# Nanobody mutations at the surface of a DUF1016 N-terminal domain-containing protein

The target was a DUF1016 N-terminal domain-containing protein from *Capnocytophaga*, possibly a single domain of it.

Target sequence: MKKEVTLQESLITDLRTLINEARNKVALIVNTEITLLYWHIGKRINEEVLGNQRAEYGKQIVSTLSTQLTKEYGRGFELRNLRRMMQFAELFPDFQIVAPLARQLSWSLNSPHEPSCTSNYRK

Starting nanobody, numbered sequentially like the target: QVQLVESGGGLVQAGGSLRLSCAASGFIDSILGMYWYRQAPGKEREWVAAISNSGSDTRYADSVKGRFTISRDNAKNTVYLQMNSLKPEDTAVYYCNVRLWDDNDELDDYWGQGTQVTVSA

Folding the sequences together gives this model.
């Protein structure tokens, strides 16, 4: 005789909660790290542009970096994204301010995906 | 589009002081940073000082450190260069430069017309 086991709704609900909470934690960590990476990239490029003695160097650096980073790491380093990273770091020059913001943005990414995290730092 | 107006140049004796101003107007909400350059007769234009748009980062050429101070108005539209302990070798045309983002997400530079600083021995 075959025995069939009827699944209780509370078991399925509990397992969904465990799975979704674990997935949300991973997404939060990844998004927080990406946000802070972008801040650091923007900060470092801003410092290079500000400190360089030659005006022509500043004009060329963002396009050169976009080309080289795209070749090495793939999508995500287009001119517009590098501009957003640089403007993000200029808007929040103090790491003590940006660190809590990055956690808050990563927290909001556990909900339906929000392009507004990156668009909030557009002009 | 962006218009830059420098002022404050003139003739001063060695050891004296001058304050240069650069007022930016027009399409200024994409400014990344503001700069002072100078060019002496027969020489290439050289960088002097820079300030970020937020004002949080300032940089100076070694030849002017401790004597010159770059600053900006709270309104973010005007940058100053306070020049103290002036030397004859500081004699040059001083140019304001603004670096900003264009519509293609590239950095572009705008230059003022320059203001003459002459330091007599």
């Amino acid at each position: 005789m075959k025995k069939e086991v009827t699944l209780q709704e509370s078991l399925i609900t509990d397992l969904r909660t465990l799975i979704n909470e674990a997935r949300n934690k991973v997404a939060l960590i990844v998004n927080t790290e990406i946000t802070l990476l972008y801040w650091h990239i923007g900060k470092r490029i801003n410092e290079e542009v500000l400190g360089n003695q030659r005006a022509e160097y500043g004009k060329q650096i963002v396009s050169t970096l976009s080309t080289q980073l795209t070749k090495e790491y793939g999508r995500g380093f287009e001119l517009r994204n590098l501009r957003r990273m640089m403007q993000f770091a200029e808007l929040f020059p103090d790491f003590q301010i940006v660190a809590p913001l990055a956690r808050q943005l990563s927290w909001s990414l556990n909900s339906p995906h929000e392009p507004s995290c990156t668009s909030n730092y557009r002009k | 589009q962006v218009q830059l107006v420098e002022s404050g140049g003139g003739l001063v004796q060695a050891g004296g002081s001058l304050r240069l101003s650069c007022a930016a107007s027009g399409f200024i909400d994409s400014i990344l940073g503001m700069y002072w350059y100078r060019q002496a007769p027969g020489k290439e234009r050289e960088w002097v000082a820079a300030i970020s748009n937020s004002g949080s980062d300032t940089r100076y050429a070694d030849s002017v450190k401790g004597r010159f101070t770059i600053s900006r108005d709270n309104a973010k539209n005007t940058v100053y260069l306070q020049m103290n302990s002036l030397k004859p070798e500081d004699t040059a045309v001083y140019y304001c430069n603004v670096r900003l983002w264009d519509d293609n997400d590239e950095l572009d530079d705008y230059w003022g017309q320059g203001t003459q600083v002459t330091v007599s021995a």

Every structure and binding outcome described here came from computation, and none was measured.

## The binder loops facing target Leu50, Arg83 and Glu90

The first mutant combined Leu32→Pro in CDR1 with Arg59→Asn in CDR2 and was predicted to impair binding severely. In the starting design, which served as the parent sequence, Arg59 rested against target Leu50, while Leu32 only grazed the target. The mutant could not be placed reliably. Proline may have distorted the loop, or asparagine may have been too short to cover the leucine.

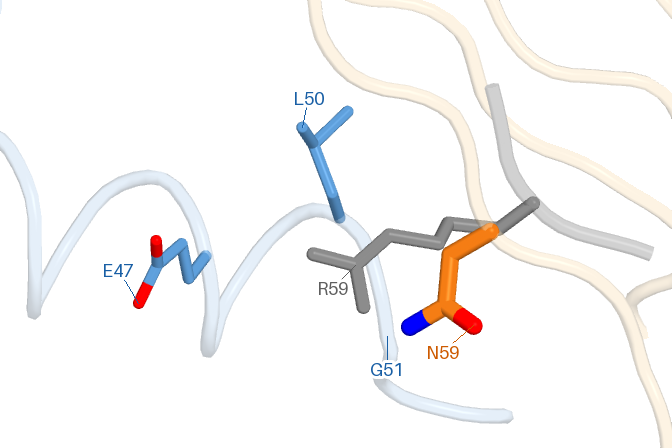
Arg59→Asn near target Glu47, Leu50 and Gly51, with the old side chain in gray, the new one in orange and target residues in blue. Only one of the repeated predictions is pictured each time, with dashes for its possible hydrogen bonds; the text counts only contacts that most of the models share.

Asp105→Ile, in CDR3, was predicted to be harmful. The aspartate had lain against target Leu79 and formed salt bridges with target Arg80 and Arg83. Isoleucine still touched the arginines but could not pair with their charges, a likely reason for the decline. Hydrogen bonds from binder Tyr35 and Asp102 also disappeared.

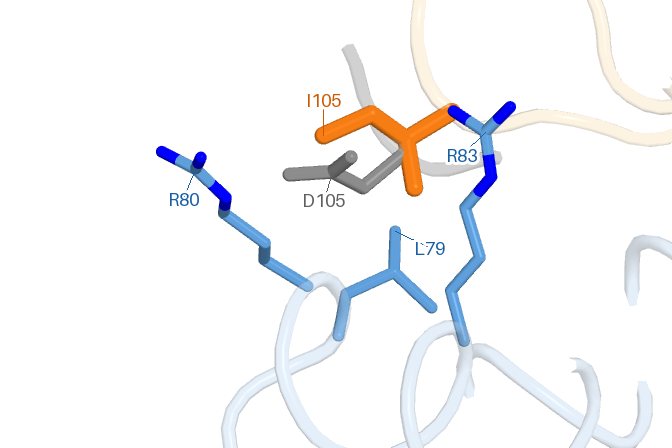
Asp105→Ile with target Leu79, Arg80 and Arg83.

Ser30→Arg in CDR1 and Asn53→Arg in CDR2 were together predicted to improve binding, and both entered the parent sequence. Where Asn53 had only brushed target Glu90, Arg53 lay against it and hydrogen-bonded to it through its own backbone. This may have outweighed placing Arg30 near the like charge of target Arg83, although neither mutation was tested alone.

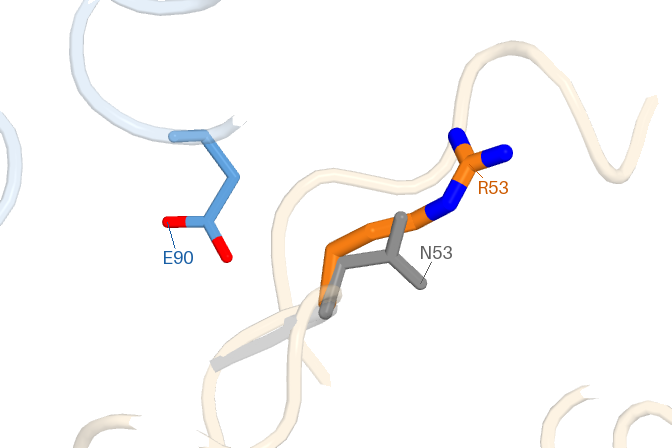
Asn53→Arg beside target Glu90.

The CDR1 mutation Tyr35→Asp was predicted to be harmless, though no better, and was not kept. Tyrosine had covered target Leu50 and hydrogen-bonded to the backbone of target Val49, whereas aspartate made no lasting contact. Binder Trp47 gained contact with target Gly51, but Tyr37 and Arg99 lost hydrogen bonds, so the contacts did not explain this tolerance.

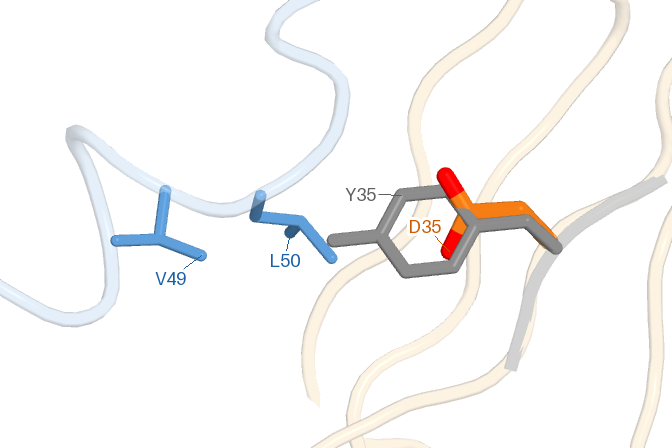
Tyr35→Asp with target Val49 and Leu50.

Pairing Ser54→Pro in CDR2 with Asp105→Asn was predicted to impair binding. Proline, lacking both a hydroxyl and a backbone NH, touched target Glu90 without serine's hydrogen bonds. Asn105 preserved the packing and hydrogen-bonded to target Arg83, but its neutral amide formed no salt bridges. Either loss could have been responsible.

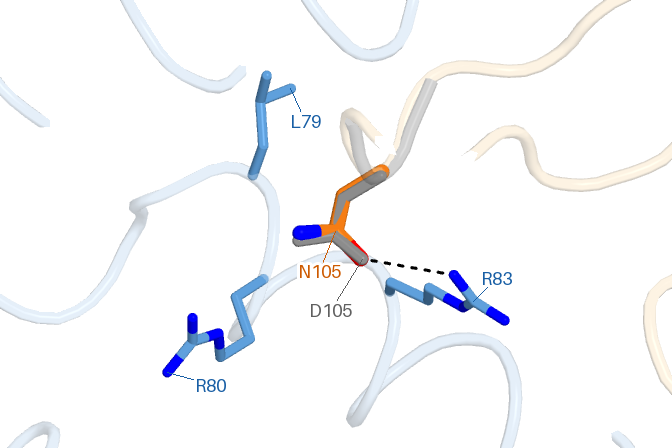
Asp105→Asn with target Leu79, Arg80 and Arg83.

A mutant carrying Tyr35→Phe and, in CDR3, Asp102→Tyr was predicted to be harmful. Phe35 stayed on target Leu50 but lacked the hydroxyl that had bonded to target Val49, while residue 102 kept its backbone hydrogen bond to target Arg83. Since Asp35 had been tolerated without the Val49 bond, suspicion fell on the loss of negative charge at 102, though this was not isolated.

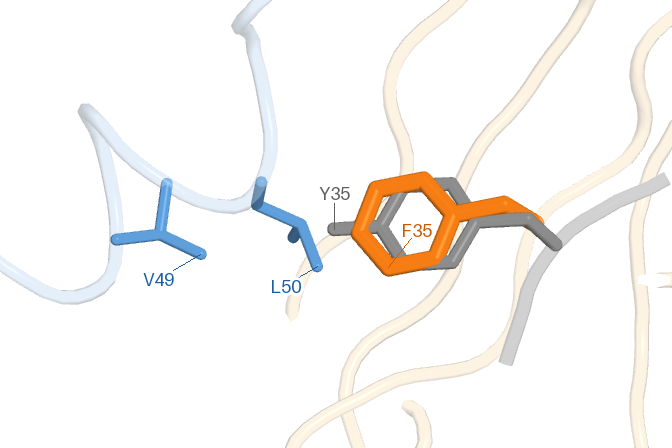
Tyr35→Phe with target Val49 and Leu50.

## CDR2 and the surface around target Leu50

Ala50→Gln with Arg59→Ser was predicted to be very harmful. Both original CDR2 residues had pressed against target Leu50, and the mutant yielded no dependable binding arrangement. Glutamine may have crowded a space suited to a methyl group, while serine removed arginine's long aliphatic stem.

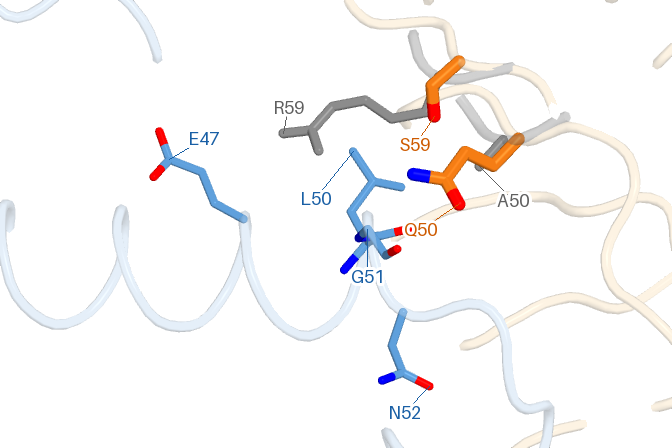
Ala50→Gln and Arg59→Ser near target Glu47, Leu50, Gly51 and Asn52.

Combining Arg59→Asn with Asp105→Glu was predicted to impair binding greatly. Asn59 scarcely reached target Leu50, and binder Asp57 left that leucine, gaining a salt bridge with target Lys43. Glu105 kept the salt bridge to target Arg83 but lost the one to Arg80, along with the Leu79 contact. Charge alone therefore seemed insufficient to reproduce aspartate's fit.

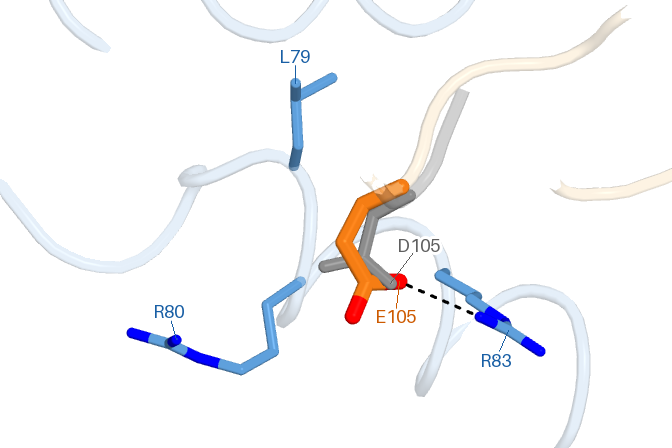
Asp105→Glu with target Leu79, Arg80 and Arg83.

On its own, Asp57→Asn in CDR2 was predicted to be harmful. Both side chains rested on target Leu50, so the cost probably arose indirectly. Binder Arg53 lost its hold on target Glu90, and new contacts with that glutamate from binder Ser52 and Ser54 apparently did not compensate.

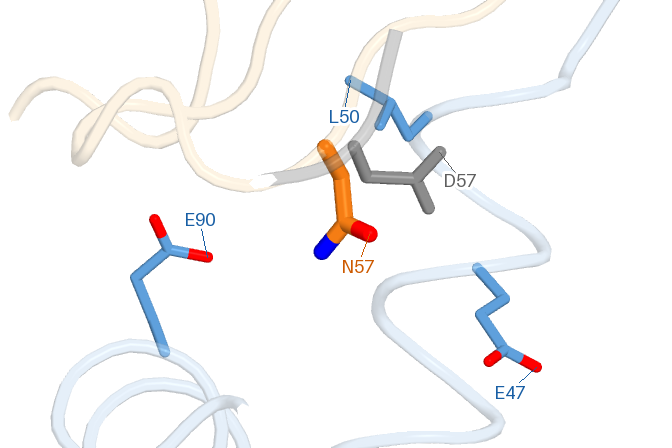
Asp57→Asn with target Glu47, Leu50 and Glu90.

## CDR3 against the target helices and the Ala55 loop

Trp101→Phe was predicted to leave binding essentially unchanged and was not adopted. The smaller ring touched the same target residues, Arg83, Met86 and Gln87, suggesting that an aromatic surface sufficed. Binder Arg30 and Leu32 gained contacts, while Arg53 and Asp102 lost theirs.

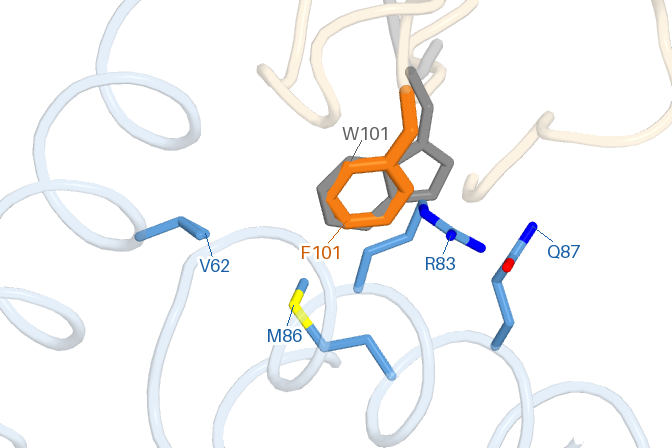
Trp101→Phe with target Val62, Arg83, Met86 and Gln87.

Asp109→Asn was predicted to be helpful and was carried into the parent sequence. Aspartate had merely leaned on target Ala55. Asparagine added hydrogen bonds to the Ala55 backbone and to target Glu56, plausibly because an amide can donate them and is not repelled by glutamate. Around target Glu90, binder Leu32 gained contact, while Arg53 and Ser54 lost hydrogen bonds.

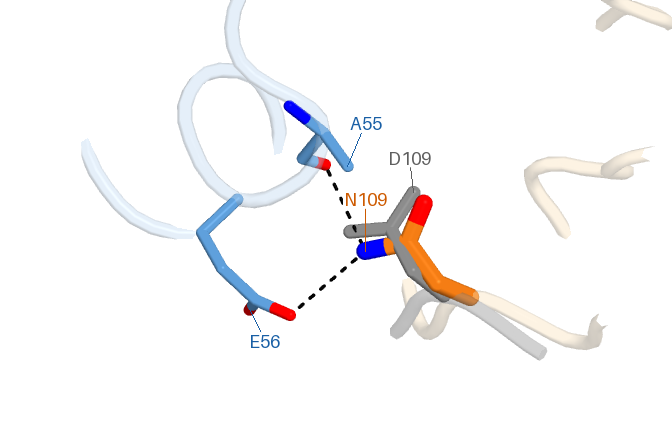
Asp109→Asn with target Ala55 and Glu56.

## Binder position 52 and the charged contacts of the loops

For Ser52→Ile in CDR2, the predicted effect was neutral, and the parent sequence stayed as it was. Serine had hardly met the target, whereas isoleucine reached target Asn46, Leu50 and Glu90. That gain may have been offset as binder Leu32 and Ser54 drew away from target Glu90 and Pro93, respectively.

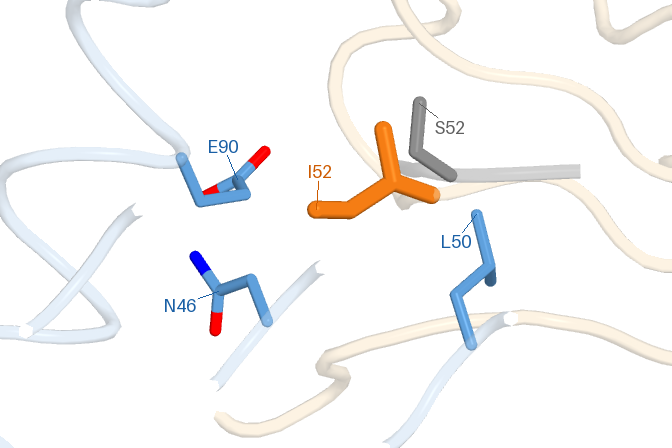
Ser52→Ile with target Asn46, Leu50 and Glu90.

Asp57→Ser, together with Glu106→Asp and Asp108→Glu in CDR3, was predicted to be strongly harmful. Ser57 removed a negative charge near target Glu47 but nearly lost contact with target Leu50. The shorter Asp106 touched target Lys59 without the former salt bridge, whereas Glu108 preserved its own. Reduced reach at 57 or 106 was a plausible cause.

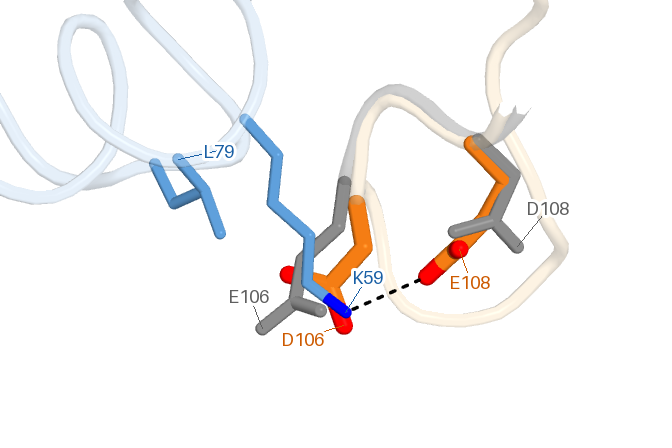
Glu106→Asp and Asp108→Glu with target Lys59 and Leu79.

Asp29→Glu and Leu32→Gly in CDR1, joined by Ser52→Gly, were predicted to impair binding. Residue 29 lost its faint contact with target Gln87, Gly32 gave up most of leucine's contact with target Glu90, and Gly52 only skimmed target Leu50. Binder Trp101 also shifted from target Met86 toward Gly58 and Lys59. The glycines may have cost both packing and loop rigidity.

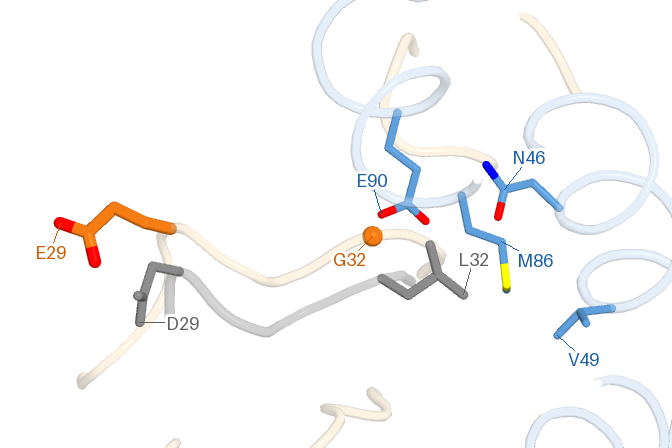
Leu32→Gly and Asp29→Glu near target Asn46, Val49, Met86 and Glu90.

The mutant with Gly33→Ser in CDR1, Ser52→Ile and Leu100→Ile in CDR3 was predicted to improve binding and became the parent sequence. Ile52 again met target Asn46, Leu50 and Glu90, Ser33 lightly touched Leu50, and residue 100 remained out of steady contact. Binder Arg53 gained a salt bridge with target Glu90 and Arg99 bonded to the backbone of target Arg54, although Asn109 lost its bond to target Glu56. Because Ile52 alone had been neutral, the benefit presumably required one or both companions, perhaps through loop shape.

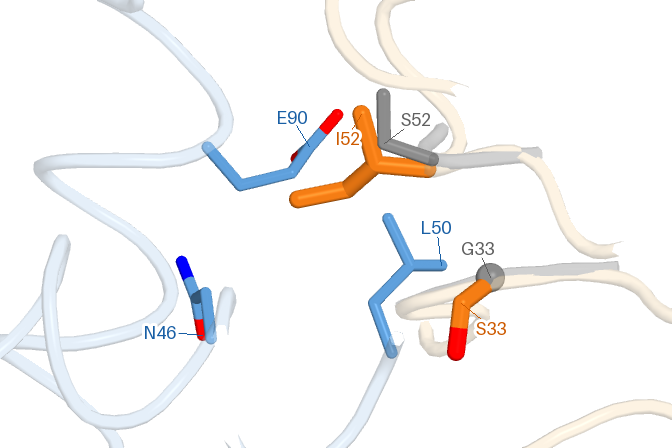
Ser52→Ile and Gly33→Ser near target Asn46, Leu50 and Glu90.

Ile52→Asp with Asp105→Leu was predicted to impair binding drastically, and no trustworthy complex emerged. The mutations put an acid where isoleucine had met target Leu50 and Glu90, and a hydrocarbon where aspartate had paired with target Arg80 and Arg83. Both were plausible chemical mismatches.

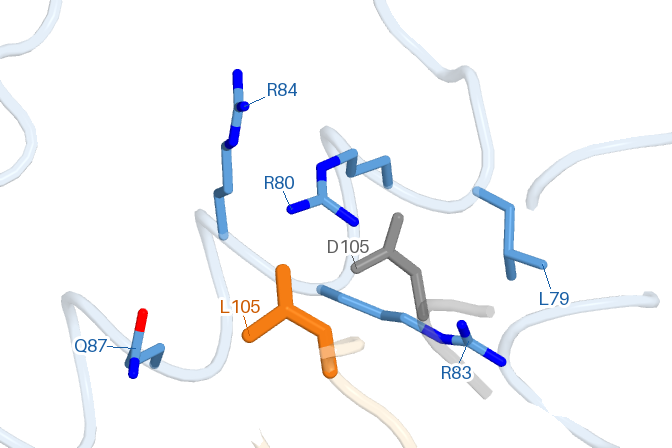
Asp105→Leu near target Leu79, Arg80, Arg83, Arg84 and Gln87.

## The interface as a whole

The best design carried Ser30→Arg, Gly33→Ser, Ser52→Ile, Asn53→Arg, Leu100→Ile and Asp109→Asn. It was predicted to bind far better than the starting nanobody, with a confidently modelled interface.

Final sequence: QVQLVESGGGLVQAGGSLRLSCAASGFIDRILSMYWYRQAPGKEREWVAAIIRSGSDTRYADSVKGRFTISRDNAKNTVYLQMNSLKPEDTAVYYCNVRIWDDNDELDNYWGQGTQVTVSA

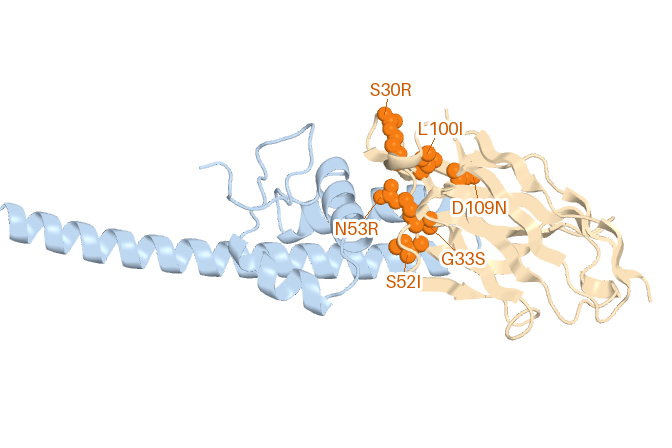
The final complex, with the target in pale blue, the binder in pale orange and side chains that differ from the start as orange spheres.

The predictions favored a binder that covered target Leu50 with a small residue at 50, a long one at 59 and Asp57, joined by Ile52 in the best design. Every mutant that shortened Arg59 fared much worse, although each carried another mutation. Target Glu90 appeared best served by binder Arg53, the hydrogen-bonding Ser54 and Leu32.

In CDR3, the predictions favored aspartate at 105 against target Arg80 and Arg83, glutamate at 106 against target Lys59, and a neutral amide at 109 beside target Ala55 and Glu56. Position 101 accepted either tryptophan or phenylalanine, and Tyr35 in CDR1 was more dispensable than its contacts implied. The predictions argued against replacing Asp105 or Asp57 and, on the weaker evidence of combined mutations, against proline or glycine at 32, proline at 54, bulk at 50, an acid at 52 and tyrosine at 102.